Scientist: The surface our binder covers is mostly helical, with some strand and loop at its edges, and mixes hydrophobic and charged side chains. It belongs to a putative pre-16S rRNA nuclease from the Microgenomates group.

The target sequence is: MKVLGIDYGRAKVGLAIGVGSFAEPYDVIRYTDTNSLIEKIGEIVKVEKVEKIVIGLSENEIGEATKKFAEALHSSLSPLPFEFFDETLTSQDAQKLSREAGMSRKKARGMEDAFAASIMLQNYLDSN

The starting minibinder, of 94 residues, is: SKYFRVLVRVLKSVYKEVVEEFEKREEVDLDDVLKEGARLVEEFLKENPVSELLGDPNVDEDEKDYVRYLANLYVLGRLEFWYKKLMEKRRKAQ

Folding the sequences together gives this model.
């Protein structure tokens, strides 16, 4: 089963693809409007032959926006199966400590959100 | 991504060792888990230079720092999730 993991953000989303038991970072999409984001994800679903979408859901302020986004995406891609995966607060502590331990001074090389999505998706695959 | 295979190797070296060390303790603090994970990531990368892991002898210091950052992000994110699941299990236990 090929699964698309989505880490939703207000200005960008991280994507990961899972095949079997392994999740891999796929891409980061920057967007300004939700309809164009949904169209891009729909093309990826078609090209990659995605069979299910898993969306990371946090209980922070972005979580409500994520639910609204997911409803619009699900409506657009029906009957593709959707599932939320709860990862409240997981990535903030890891990001802080990784900066302290990794000593990276360079701002984004553009893939951090894709790796966050892969962590979320891998945790999903390990739990199911 | 060319970095993913490297990160999987780092994870395989570090994750199980941290989990086995901490899962048997009566009290487990998240900061201790993450610091031990970070220590072992650093140890792995000292023993396995980024240039060798990527198969590229010309990797500059910025790219090495980025790989170190990603390795910690990947490994510590997985350990943090494990810790959350452990605490949920213990909260439900008597």

What does L7V+N72H do to the binder?

Colleague: All structures and binding changes here are calculated, and none is verified by experiment. With L7V+N72H, computed binding goes up. The starting design cannot be placed reliably on the target, so there are no earlier contacts to compare. Now H72, in helix 4, rests against the target's S98 and A101 and hydrogen-bonds through its backbone to S98. V7, in helix 1, makes no lasting contact. Neither mutation can be credited alone, and the pair becomes the running best.

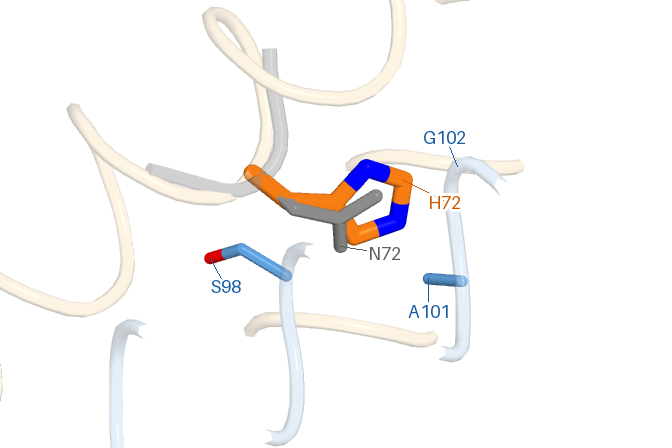
N72H beside target S98, A101 and G102, with the old side chain gray, the new one orange and target residues blue. The close-ups each come from a single predicted structure, whose polar contacts are dashed; the discussion ignores those that don't recur across predictions.

Scientist: What about adding P49S?

Colleague: It is predicted to boost binding, and it stays. This loop position is off the interface before and after. Elsewhere, binder V7 gains the target's F115 and binder L34 its D93 and A94, while binder R5 and V8 leave its E24 and F22. Perhaps a more flexible loop lets the helices resettle.

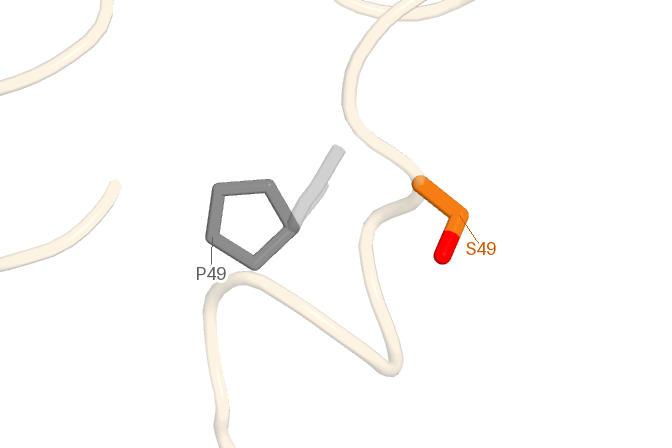
P49S, with the old binder laid onto the new pose and no target residue near enough to draw.

Scientist: And K35I, in helix 2?

Colleague: Computed binding goes down, so K35 remains. Lysine lies against the target's L97, and isoleucine loses that contact, possibly because it is too short.

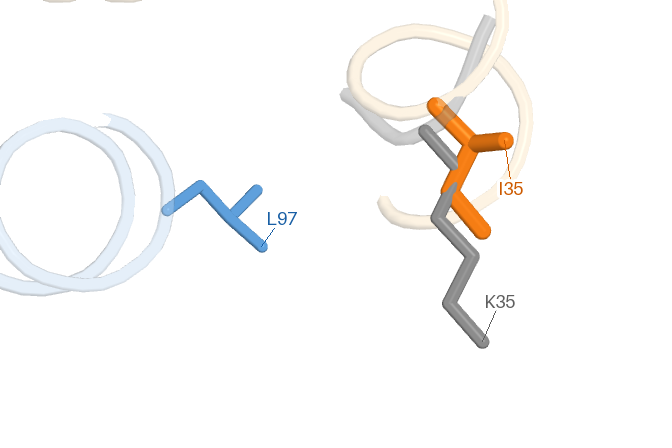
K35I beside target L97.

Scientist: How does F4W+E63Y+R68W fare?

Colleague: It is far inferior by the score and is dropped. Binder F4, in helix 1, touches the target's F22, E24, P25 and F115, whereas tryptophan keeps only F115. In helix 4, Y63 loses a faint contact with target R109, and W68 loses arginine's hydrogen bond to the backbone of target A101. The bulky rings may fit poorly, but their effects cannot be separated.

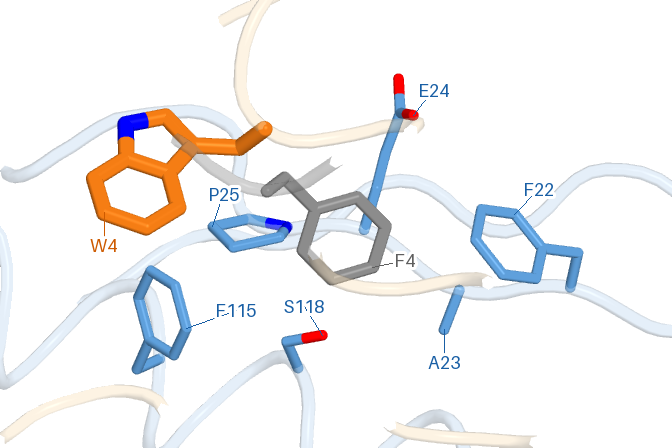
F4W among target F22, E24, P25 and F115.

Scientist: What happens with F4Y+D65E?

Colleague: The pair is predicted to diminish binding and is not kept. Tyrosine hydrogen-bonds to the backbone of the target's A23 but gives up its F22 and F115. Binder E65 in helix 4, like the aspartate before it, only grazes the loop around target M103. The new bond may not repay the lost aromatic packing.

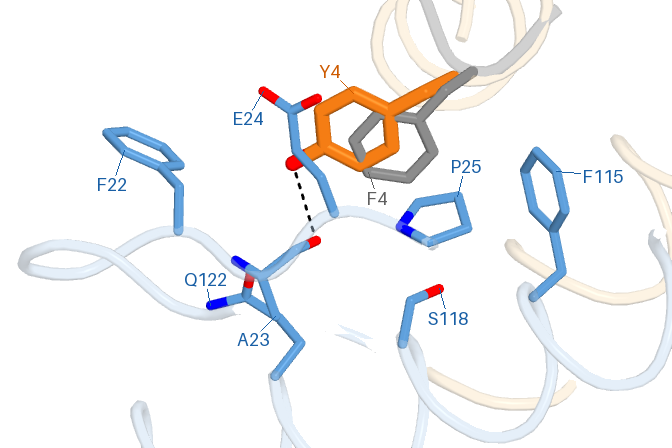
F4Y near target F22, A23, E24, P25 and F115.

Scientist: And R68Q+E80V?

Colleague: Computed binding hardly moves, so the running best stands. Binder position 68 trades its bond to target A101 for contact with target M103. Further along helix 4, valine cannot keep glutamate's hydrogen bond to target S91 and meets target L89 instead. Packing may roughly compensate for the lost bonds.

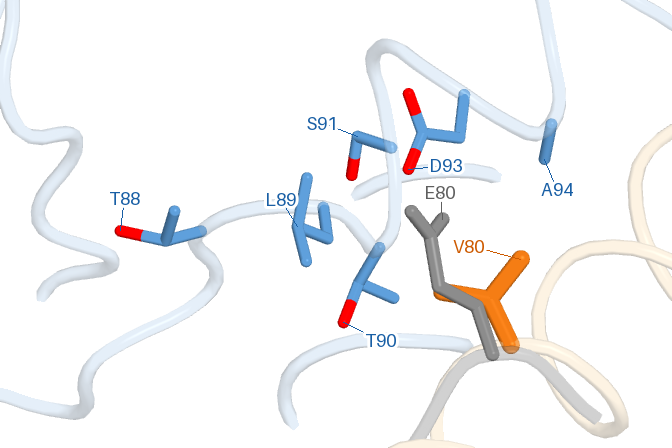
E80V near target L89, T90 and S91.

Scientist: What of F4W+R68K?

Colleague: This candidate is predicted to be harmful and is set aside. W4 holds the target's E24, P25 and F115 but misses its F22, and K68 loses the bond to target A101 without a replacement. Both candidates with tryptophan at 4 fall behind, though both also alter R68.

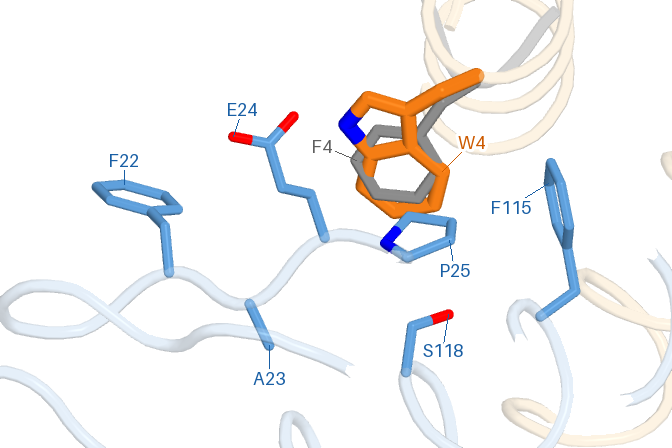
F4W beside target F22, E24, P25 and F115.

Scientist: What comes of V8M+L11F+D29S?

Colleague: It is superior by the score, and all three carry forward. Positions 8 and 11 in helix 1, and 29 in a loop, have no persistent target contact before or after. Binder E63 settles against target R109, but the contacts do not really explain the gain.

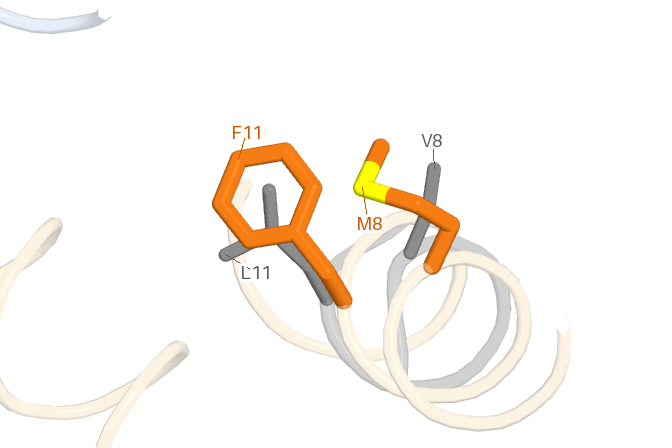
V8M and L11F, with no target residue close enough to show.

Scientist: And W82P, within helix 4?

Colleague: It is predicted to be harmless, but brings no gain and is not adopted. Neither residue engages the target. Nearby, binder R78 swaps a hydrogen bond to target N123 for contact with target I119. Proline usually disrupts helices, so I would not generalize from this tolerance.

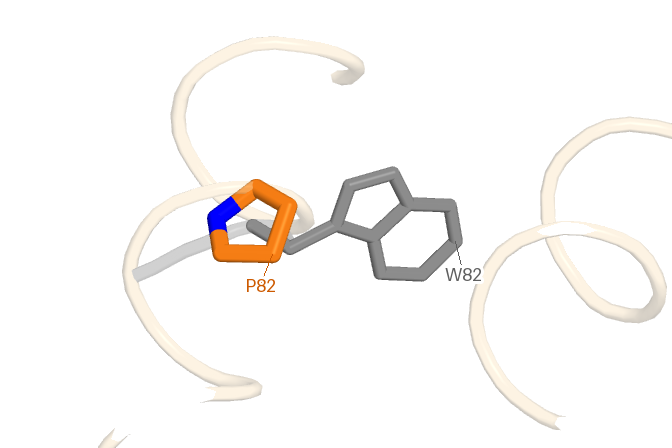
W82P, with no target residue in drawing range.

Scientist: What does H72L+E80I do?

Colleague: Computed binding goes up, making this the running best. L72 keeps the target's A101 but leaves its S98. I80 gives up glutamate's hydrogen bonds to the target's S91 and lies against its L89 and D93. Removing a negative charge near that aspartate may help. However, binder L30, D31 and L34 also gather on target K96, with D31 forming a salt bridge, so the cause is uncertain.

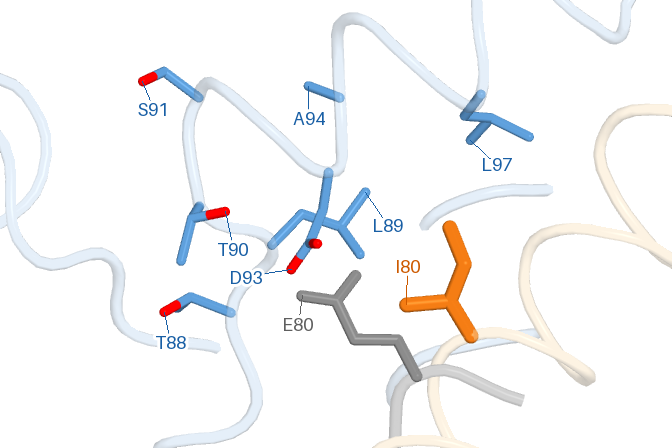
E80I near target L89, S91 and D93.

Scientist: How about Y69F alone, in helix 4?

Colleague: Predicted binding is about level, and Y69 stays. Phenylalanine preserves the contacts with the target's A101 and M103 and adds its E112, suggesting that the hydroxyl contributes little.

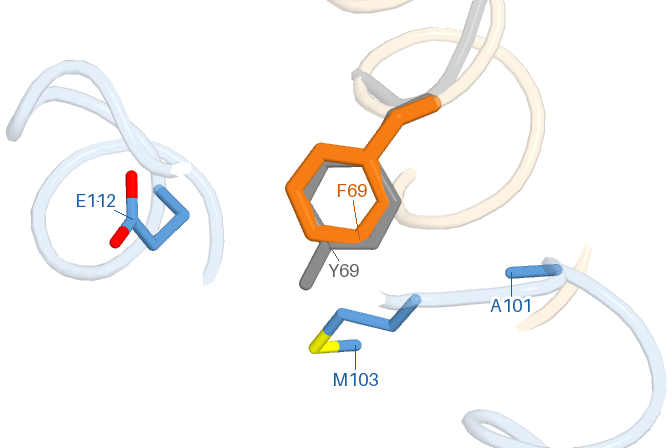
Y69F beside target A101, M103 and E112.

Scientist: How does F4Y+L73R compare?

Colleague: It is inferior by the score, and neither mutation is kept. Y4 again bonds to the backbone of the target's A23, this time while holding its E24, P25 and F115, so lost packing at position 4 cannot explain both tyrosine results. In helix 4, L73 rests on target E112, whereas arginine only brushes target A94, A116 and I119. A charge may sit poorly among those nonpolar side chains, although either mutation could be responsible.

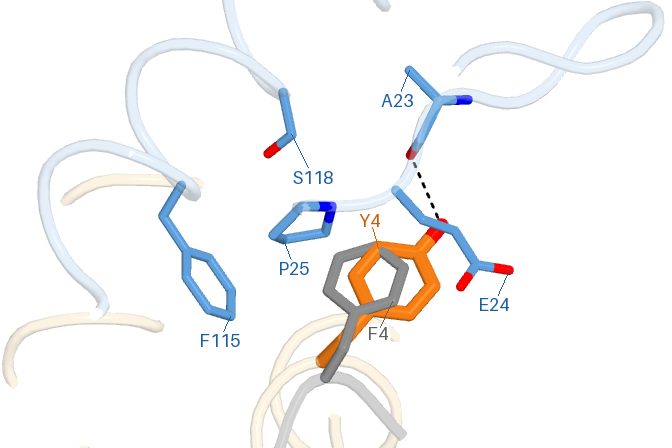
F4Y beside target A23, E24, P25 and F115.

Scientist: And Y69I+F81Y?

Colleague: The score is much the same, so neither is retained. I69 keeps the target's M103 and exchanges its A101 for K107. Y81, later in helix 4, still sits against the target's F85 and N123 and adds a hydrogen bond to its S127. Both positions may be tolerant, or the effects may cancel.

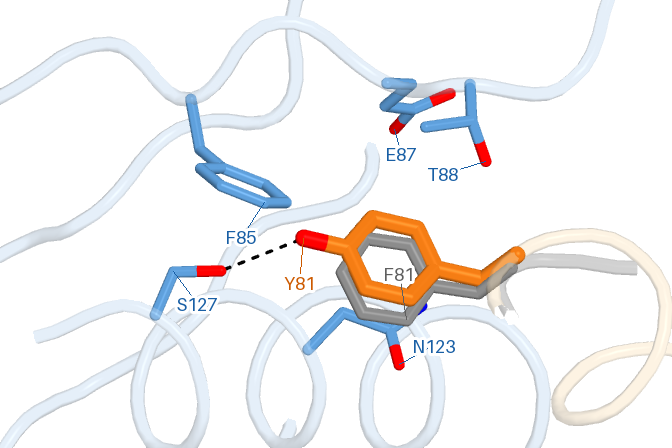
F81Y near target F85, T88, N123 and S127.

Scientist: What happens with Y66Q+R68F?

Colleague: Computed binding goes down, leaving the running best unchanged. Binder Y66, in helix 4, lies against the target's R109 and M111 and hydrogen-bonds to the backbones of M111 and E112, as well as to the E112 side chain. Glutamine loses all of that and turns to target K107 and A108. R68 has no lasting contact at this point, and phenylalanine merely grazes target A101. The loss of tyrosine's network is a plausible cause, though the binder also lets go of target K96.

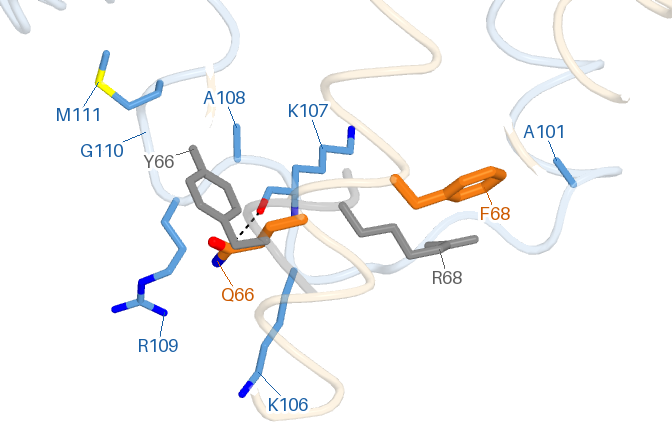
Y66Q and R68F near target A101, K107, A108, R109 and M111.

Scientist: And Y3M+Y66L+L73K?

Colleague: This candidate is predicted to diminish binding and is discarded. M3, in helix 1, touches target M111 as tyrosine does. L66 reaches only target A108, and its side chain cannot form hydrogen bonds. K73 leaves target E112 for A116 and bonds through its backbone to target S98. The result fits a preference for tyrosine at 66 and an uncharged residue at 73, without isolating either.

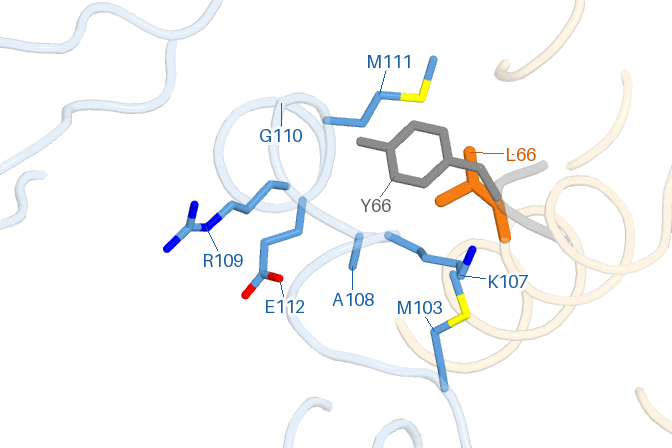
Y66L beside target A108, R109, M111 and E112.

Scientist: What does L34M+L72H do?

Colleague: It is predicted to be helpful and becomes the running best. In helix 2, position 34 moves from the target's K96 to its L97, a natural partner for methionine. The restored H72 meets target M103, where leucine meets A101. Binder L73 also gains target A94 and Q95, and R78 recovers its bond to target N123. These contacts may outweigh the lost salt bridge between binder D31 and target K96, but neither mutation earns the credit alone.

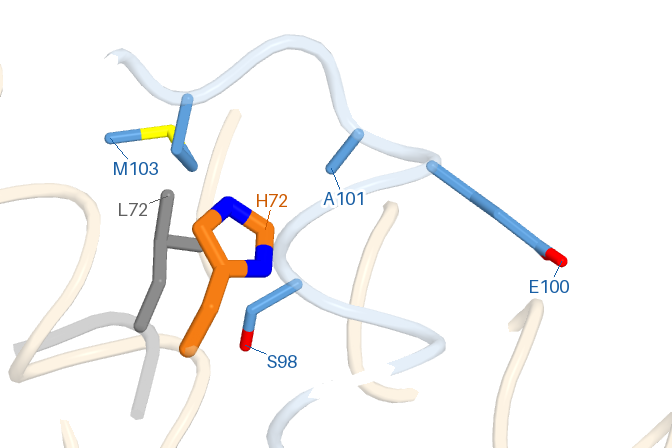
L72H near target S98, A101 and M103.

Scientist: Which design is best overall?

Colleague: That last candidate, which is far superior to the start by the score and has a confidently predicted interface. It carries L7V+V8M+L11F+D29S+L34M+P49S+N72H+E80I.

Its sequence is: SKYFRVVMRVFKSVYKEVVEEFEKREEVSLDDVMKEGARLVEEFLKENSVSELLGDPNVDEDEKDYVRYLAHLYVLGRLIFWYKKLMEKRRKAQ

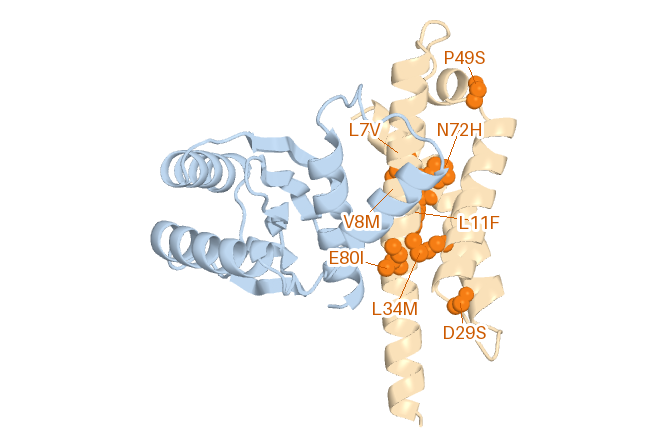
The whole final complex, with the target pale blue, the binder pale orange and side chains that differ from the start as orange spheres.

Scientist: So what does this target want from a binder?

Colleague: The predictions favor a long helix, here helix 4, with a nonpolar face and polar anchors toward its ends. Binder L70, L73, Y74, L76 and I80 cover the target helices around A94, L97, F115 and I119, with M34 joining in at target L97. At one end, Y66 hydrogen-bonds to target M111 and E112, and D60 pairs with target R109. At the other, R78 engages target N123 and D126, and F81 rests on target F85. From helix 1, F4 fits among target F22, P25 and F115, with V7 alongside.

They also favor keeping phenylalanine at 4, lysine at 35, tyrosine at 66 and leucine at 73, while 69 and 81 appear more forgiving. Larger rings at 4, isoleucine at 35, glutamine or leucine at 66 and a positive charge at 73 all accompany lower computed binding and look worth avoiding, though only K35I among them is assessed on its own.